# A nanobody against an EsaB/YukD family protein

The target, an EsaB/YukD family protein from unclassified Bacillota, or possibly one domain of it: MKACQNVIVTLTIGDEQLDVELPAFLPVAEVNARVLEMLRALYPQVYGSCTAIRLYDQGAPIAESRTLASCGIWDGASLQGRAVLE

The starting nanobody: QVQLQESGGGLVQAGGSLRLSCAASGSIFHEDIVGWYRQAPGKQRELVAAISSFGVKLYANSVKGRFTISRDNAANTVYLQMNSLKPEDTAVYYCNVIEMRFGRSSEPYWGQGTQVTVSS

Here is the predicted structure of the unmutated complex.
Amino acid sequence: MKACQNVIVTLTIGDEQLDVELPAFLPVAEVNARVLEMLRALYPQVYGSCTAIRLYDQGAPIAESRTLASCGIWDGASLQGRAVLE
Amino acid sequence: QVQLQESGGGLVQAGGSLRLSCAASGSIFHEDIVGWYRQAPGKQRELVAAISSFGVKLYANSVKGRFTISRDNAANTVYLQMNSLKPEDTAVYYCNVIEMRFGRSSEPYWGQGTQVTVSS
């Protein structure tokens, strides 16, 4: 039984378009934190000062208390990301 | 201290497949990030794919749908499955580990690299 599955989405953030696999059944708050950690580590010149990231589906923020699965976000979805500077 | 060894490179015809391995001598902690990078002659080193121990994976757009990163925790090894290879994938491929401690990244540990050559 697989309790944790990933979805593959296209993430547009800043000038970048990235193909990412994200946990579908974790709270979006946790997904956002883990994406930010990867971006800060991999692109420190761009994201090193960022304190949060928000994900959007077709212009609407994805609620952080839900999961991607519960929001109907499946493989091939296009999400937008916005990094928050603090 | 982590030491990294890449393997699996070689010569392959366009359209072919290769699987690269990055074996680590030490444990990779659950917050560490393992990445695959490549550098072609005369070009800057670029990220190809990265994986966290939490299962978040990130791919460069240039390899979208063709490469898959994975890890085998029992073997302490991270893999890059490269399908539908193109001549522009020709490069030296490096793996690295970035240790994440207290929300801060370390300097990366790099492997020595493995050559991938894709003939047309």
């Amino acid at each position: 039984m697989k309790a944790c599955q990933n979805v593959i989405v296209t993430l547009t953030i800043g000038d970048e378009q990235l193909d990412v696999e994200l946990p579908a059944f974790l709270p979006v708050a946790e997904v956002n934190a883990r994406v930010l950690e990867m971006l800060r580590a991999l692109y420190p010149q761009v994201y090193g000062s960022c304190t949060a990231i928000r994900l959007y589906d077709q212009g609407a923020p994805i609620a952080e208390s839900r999961t991607l699965a519960s929001c109907g976000i499946w493989d091939g979805a296009s999400l937008q990301g916005r990094a928050v500077l603090e | 201290q982590v030491q990294l060894q890449e393997s699996g490179g070689g010569l392959v015809q366009a359209g072919g497949s290769l699987r690269l391995s990055c074996a680590a001598s030490g444990s990779i902690f659950h917050e560490d990030i393992v990445g695959w990078y490549r550098q072609a002659p005369g070009k800057q080193r670029e990220l190809v794919a990265a994986i966290s121990s939490f299962g978040v994976k990130l791919y460069a757009n240039s390899v979208k749908g063709r490469f898959t990163i994975s890890r085998d925790n029992a073997a302490n090894t991270v893999y890059l499955q490269m399908n539908s290879l193109k001549p522009e994938d020709t490069a030296v491929y490096y793996c690295n580990v970035i240790e994440m401690r207290f929300g801060r990244s370390s300097e990366p540990y790099w492997g020595q690299g493995t050559q991938v050559t894709v003939s047309s």

The site combines a strand edge, around target D19 to E21, with a helical face bearing R34, M38, A41 and L42. Nanobody K57 and Y59, in CDR2, form backbone hydrogen bonds with the strand, while I33 in CDR1 and I98 and S105 in CDR3 rest against the helix. Residues are numbered sequentially along each chain, not by an antibody scheme.

Every structure and every change in binding comes from prediction, not measurement. Each round mutates the incumbent, the best nanobody so far, and is compared with it.

1. I98->K, in CDR3, is expected to leave affinity about the same. The lysine lies against target A41 as the isoleucine does, although nanobody S52 loses touch with target M38. The hydrocarbon stem of lysine can probably supply this modest contact. The starting design remains the incumbent.

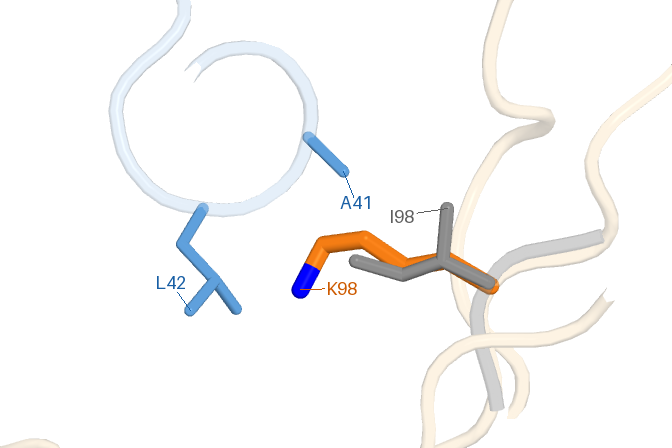
I98->K beside target A41 and L42, with the old side chain gray, the new one orange and target residues blue. Only one of the repeated predictions is pictured each time, with dashes for its possible hydrogen bonds; the text goes by what most predictions agree on, which may be fewer bonds.

2. Combining V56->K in CDR2 with I98->K is expected to reduce affinity sharply, and no reliable complex emerges. Since I98->K is tolerated alone, suspicion falls on position 56. The valine there sits against target P23 and M38, a nonpolar setting that would offer little compensation for burying a charge. Neither mutation is kept.

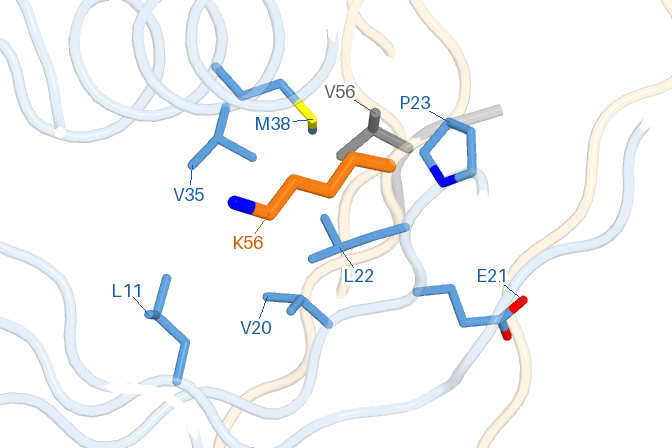
V56->K, with the variant laid onto the earlier design's pose, near target V20, L22, P23, V35 and M38.

3. With L58->Q, in CDR2, affinity is expected to fall. The leucine packs against target L18 and V20; glutamine keeps both neighbors and adds a hydrogen bond to target Y43. Elsewhere, the backbone of nanobody G103 gains a hydrogen bond to target R40, while K64 loses one to target T10. The new bonds may not repay the cost of placing an amide among hydrophobic side chains. L58 stays.

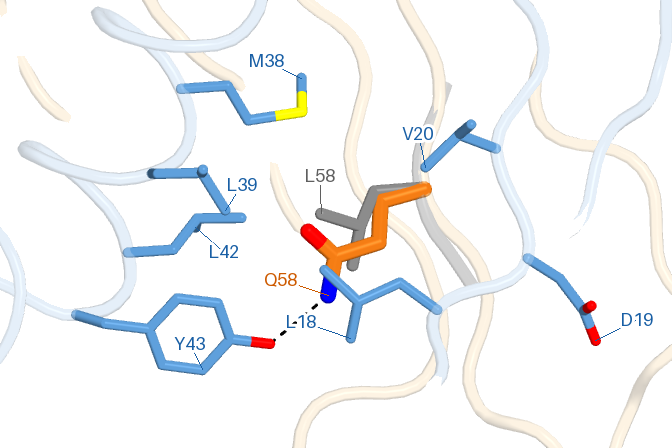
L58->Q among target L18, V20, M38, L42 and Y43.

4. S52->T in CDR2 and G103->K in CDR3 together are expected to weaken binding. Threonine keeps the serine's contact with target M38, and nanobody L58 shifts from target L18 to M38. G103 only grazes target R40, and the lysine finds no lasting partner. Crowding at 52 or a positive charge near the arginine could be responsible, but the pair cannot be separated, and both are dropped.

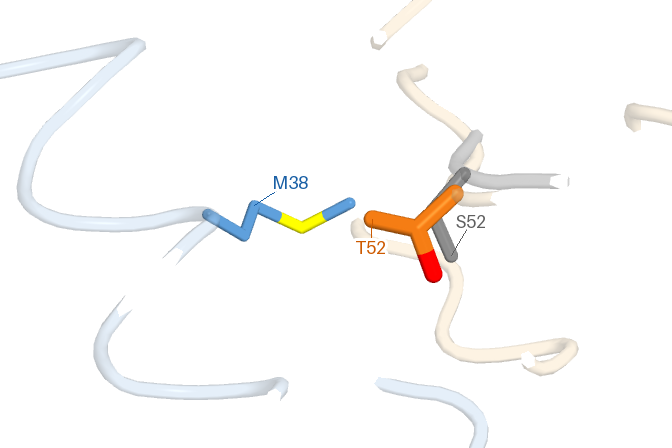
S52->T next to target M38.

5. The triple mutation V56->P, L58->Y and I98->W is expected to reduce affinity greatly. The model cannot place the nanobody with confidence, so there are no new contacts to read. Proline restricts the backbone just before the paired strand, and the two aromatic rings need more room than the side chains they replace. Any of these might disrupt the fit, and the incumbent stands.

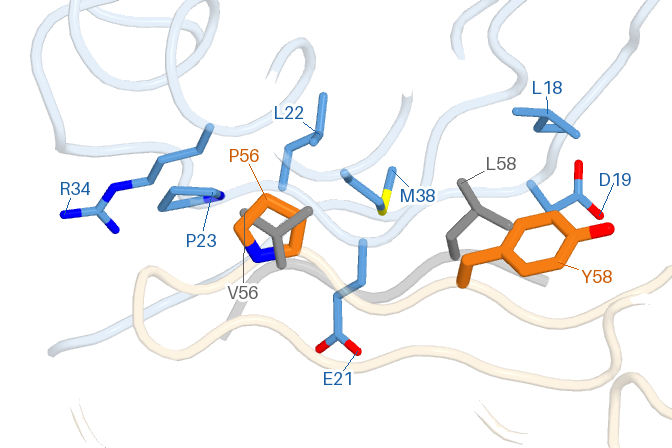
L58->Y and V56->P near target L18, D19, E21, P23 and M38.

6. For K57->F and Y59->D in CDR2, with G103->S in CDR3, the prediction is a large loss of affinity. The strand pairing slips by one residue: the backbone bonds to target E21 and D19 pass from nanobody positions 57 and 59 to 56 and 58. F57 settles among target L18, V20, M38 and L42, and the lysine's salt bridge to E21 is gone. Nanobody D59 lies near the like charge of target E16, while S103 merely brushes target E37. The phenylalanine may pull the strand out of register by seeking a hydrophobic surface, though no mutation is isolated. All three are discarded.

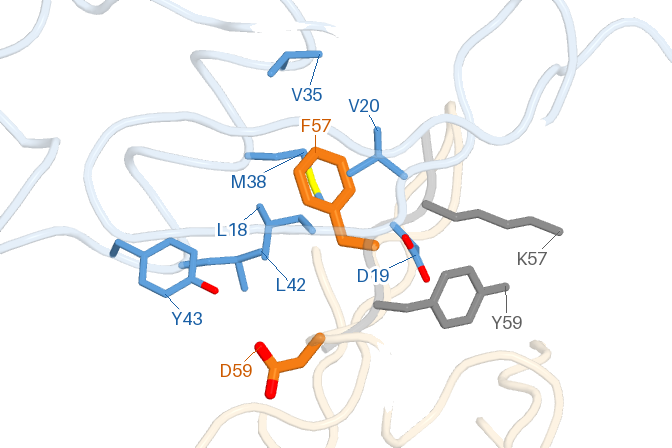
K57->F and Y59->D with target L18, D19, V20, M38 and L42.

7. A50->L, at the start of CDR2, is expected to reduce affinity. Alanine touches target L42, and leucine reaches M38 as well. However, nanobody Y59 no longer packs against target D19, S105 leaves target A41, and K64 trades its hydrogen bond to target T10 for a salt bridge to D19. The branched side chain may fit this space awkwardly enough to disturb the surrounding interface. A50 remains.

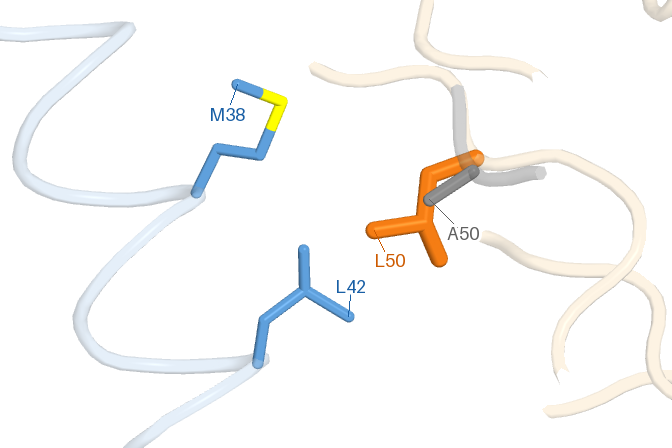
A50->L facing target M38 and L42.

8. F54->A and G55->A, both in CDR2, are expected to make little difference to affinity. Removing the ring gives up its contact with target R34, which suggests that this contact contributes little. The hydrogen bond from position 55 to target N6 belongs to the backbone and survives the added methyl group. The incumbent is unchanged.

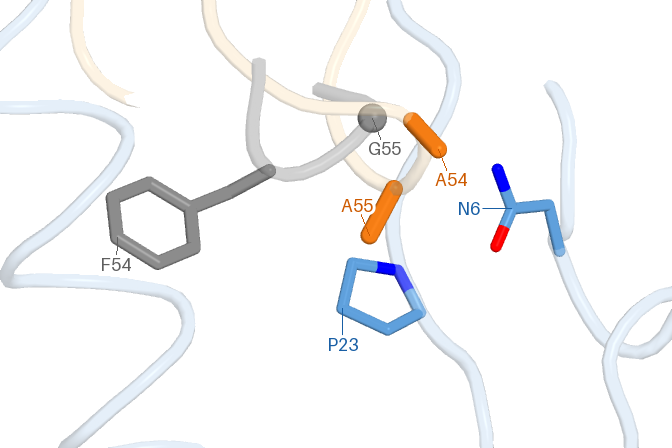
F54->A and G55->A near target N6 and P23, with the old binder laid onto the new pose.

9. No appreciable change in affinity is expected from S105->Q in CDR3. Glutamine rests on target A41 just as serine does, and nanobody I33 picks up a contact with target E37. The longer side chain finds no hydrogen-bonding partner on the target, and it is not retained.

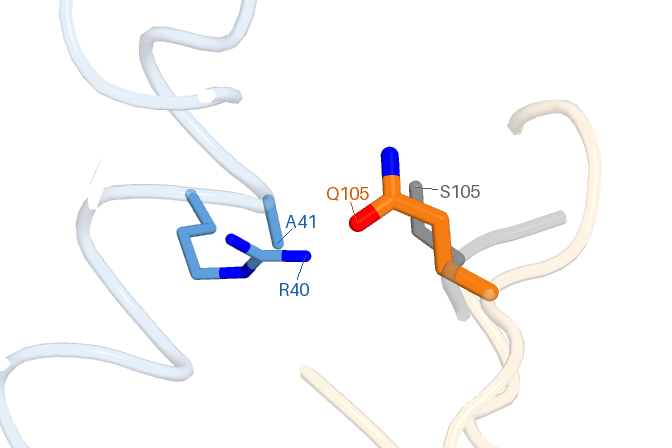
S105->Q beside target R40 and A41.

10. V56->I is expected to enhance affinity. Isoleucine preserves the valine's contacts with target P23 and M38 and extends to L22 and R34, while nanobody I33 now reaches target L42. One additional carbon seems to fill the hollow between the target's strand and helix more completely, with the same branching next to the backbone. This variant becomes the incumbent.

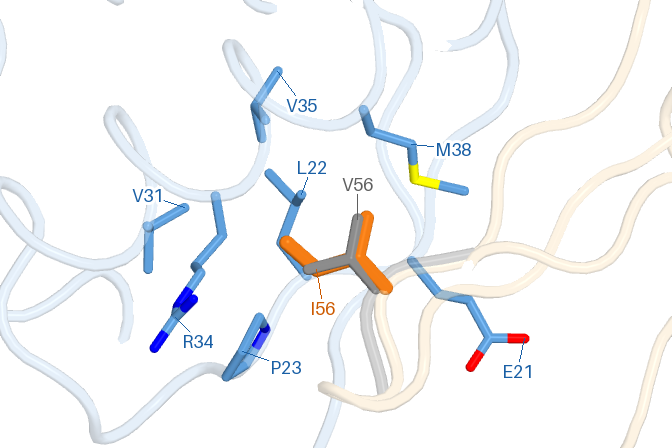
V56->I among target L22, P23, V31, R34, V35 and M38.

11. Pairing I28->V in CDR1 with S52->G is expected to strengthen binding further. Neither residue at 28 makes a lasting target contact, and glycine is left only skimming target M38, against which the serine packs. An unfavorable approach between nanobody E31 and target E37 disappears. Relief of that repulsion, or extra room around M38, could explain the gain, but neither mutation can claim it alone. Both are carried forward.

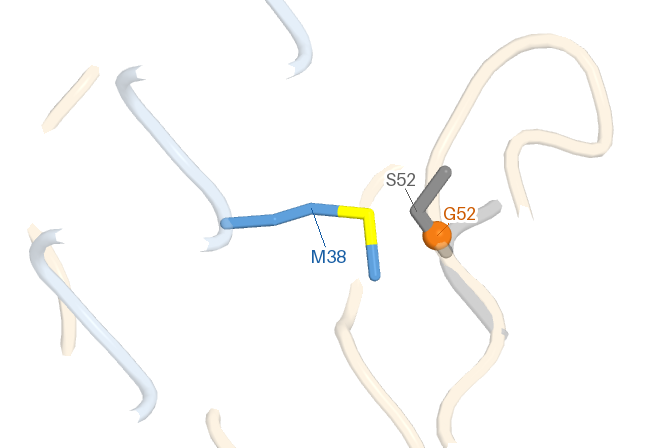
S52->G next to target M38.

12. G52->L with I56->A is expected to lower affinity severely, and the complex has no dependable model. In the incumbent, I56 touches target L22, P23, R34, V35 and M38, a span that alanine is too short to cover. Leucine at 52 meanwhile adds bulk close to target M38. A cavity, a clash or both may be at work, so G52 and I56 stay.

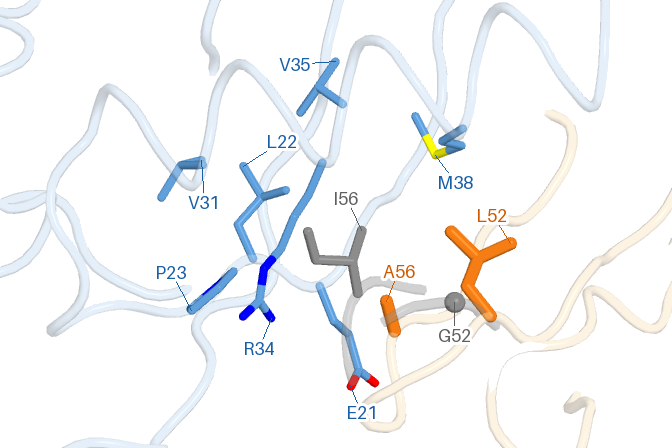
I56->A and G52->L near target L22, P23, R34, V35 and M38.

13. Together, A50->M, G55->N and I98->T are expected to enhance affinity. Methionine spans target M38 and L42, N55 keeps the backbone bond to target N6, and T98 still meets target A41. Nanobody framework residue Y37 joins the packing on target L42, and I33 moves from L42 to target E37 and A41, while I56 gives up target L22 and V35. Leucine at 50 reaches the same two residues in round 7 with the opposite result. The flexible, unbranched methionine may fit better, but the neighboring positions also differ now, and the credit cannot be divided. The triple mutant is the new incumbent.

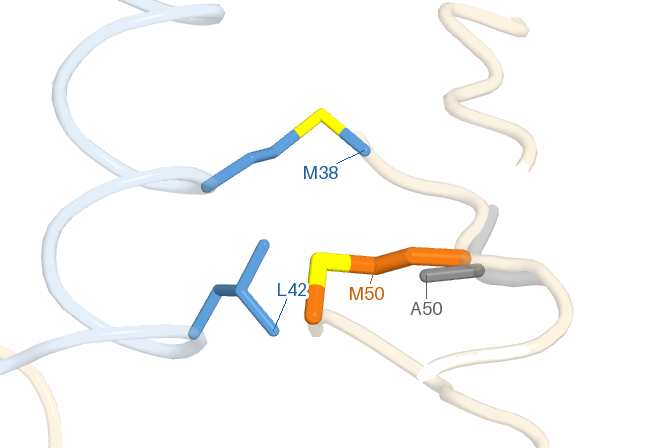
A50->M facing target M38 and L42.

14. F54->V and Y59->R leave the expected affinity essentially level. Valine retains the phenylalanine's contacts with target L26 and R34 but not E30. Arginine keeps the backbone bond to target D19 and forms salt bridges with D19 and E21, and nanobody I56 gains target L22, V31 and V35. The salt bridges may do little more than repay the cost of shedding water, or the two mutations may offset each other. Neither is adopted.

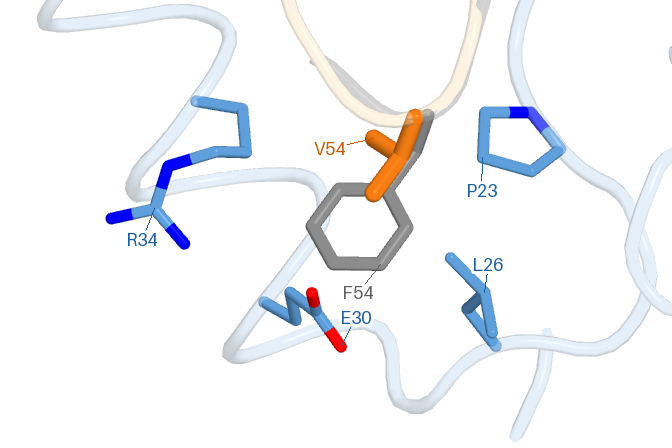
F54->V near target P23, L26, E30 and R34.

15. Y59->N is expected to be roughly neutral for binding. Asparagine loses the tyrosine's packing on target E21, preserves the backbone pairing with D19 and adds a hydrogen bond to that residue's backbone. As with arginine, the pairing persists, which suggests that it matters more here than the aromatic ring. Y59 stays.

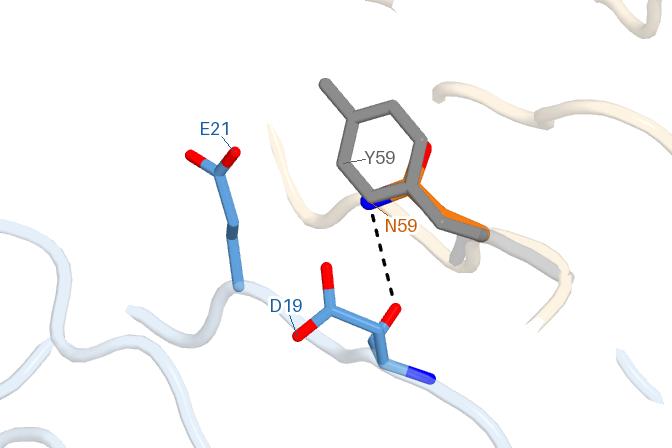
Y59->N alongside target D19 and E21.

16. With G52->Y and the neighboring S53->G, a steep drop in affinity is expected. Tyrosine presses against target R34, E37 and M38, whereas glycine at 53 loses most of the serine's contact with R34. Nanobody E31 gains a salt bridge to target R34 and N55 meets target P23, but F54 comes away from target L26, E30 and R34. The large ring may wedge the loop off the target, although the new glycine could also loosen it. The pair is rejected.

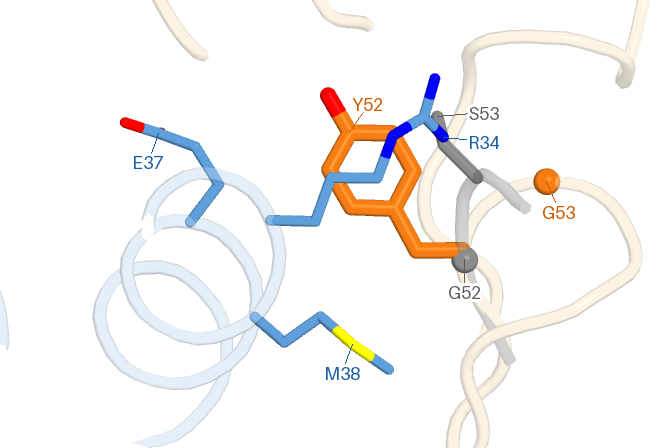
G52->Y and S53->G by target R34, E37 and M38.

17. F54->I is expected to hold affinity about steady. Isoleucine keeps the contacts with target L26, E30 and R34 and adds P23, while nanobody I56 gains target L22, V31 and V35. The extra contacts bring no clear benefit, consistent with the tolerance of alanine and valine at 54. The incumbent keeps its place.

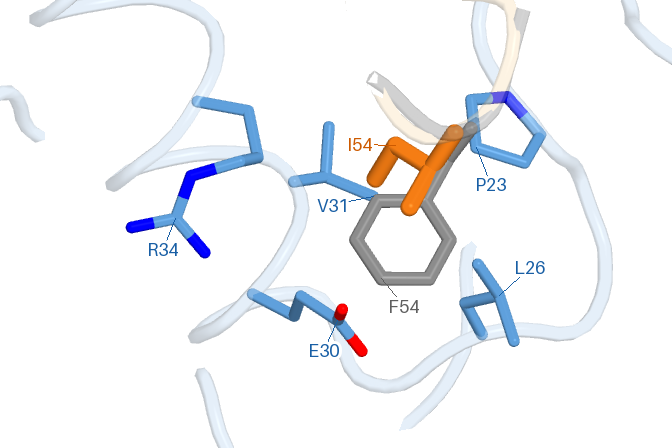
F54->I near target P23, L26, E30, V31 and R34.

The best design is that of round 13, carrying I28->V, A50->M, S52->G, G55->N, V56->I and I98->T. Its interface is modelled with confidence, and its predicted affinity is far higher than that of the starting nanobody.

Its sequence: QVQLQESGGGLVQAGGSLRLSCAASGSVFHEDIVGWYRQAPGKQRELVAMIGSFNIKLYANSVKGRFTISRDNAANTVYLQMNSLKPEDTAVYYCNVTEMRFGRSSEPYWGQGTQVTVSS

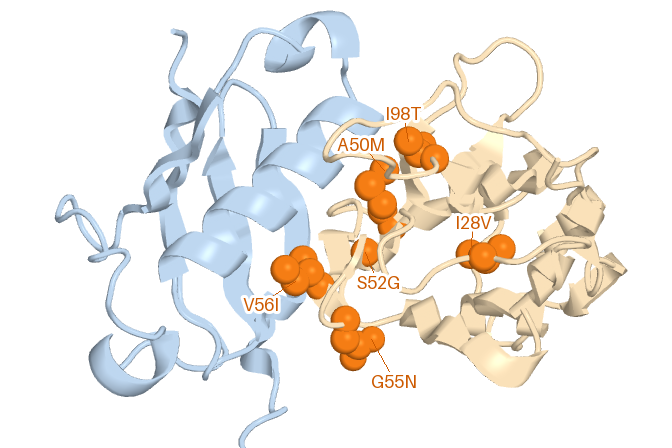
The whole final complex, with the target pale blue, the nanobody pale orange and side chains that differ from the start as orange spheres.

For this target, the predictions favor a CDR2 strand held in register, with nanobody K57 and Y59 paired to the backbones of target E21 and D19, and hydrophobic side chains at 56 and 58. Isoleucine at 56 is the one mutation predicted to improve binding on its own, and leucine is preferred to glutamine at 58. Around target M38 and L42, the favored arrangement has methionine at nanobody position 50 and glycine at 52, supported by I33 and the framework residues Y37 and L47, though both mutations are tested only alongside others.

There is more latitude at nanobody positions 54, 55, 98 and 105, and at 59 provided the backbone pairing survives. The predictions argue against lysine at 56, a polar side chain at 58 and leucine at 50 in the starting background. On the weaker evidence of combined mutations, they also discourage proline or alanine at 56, bulk at 52, and a hydrophobic ring at 57 together with an acid at 59.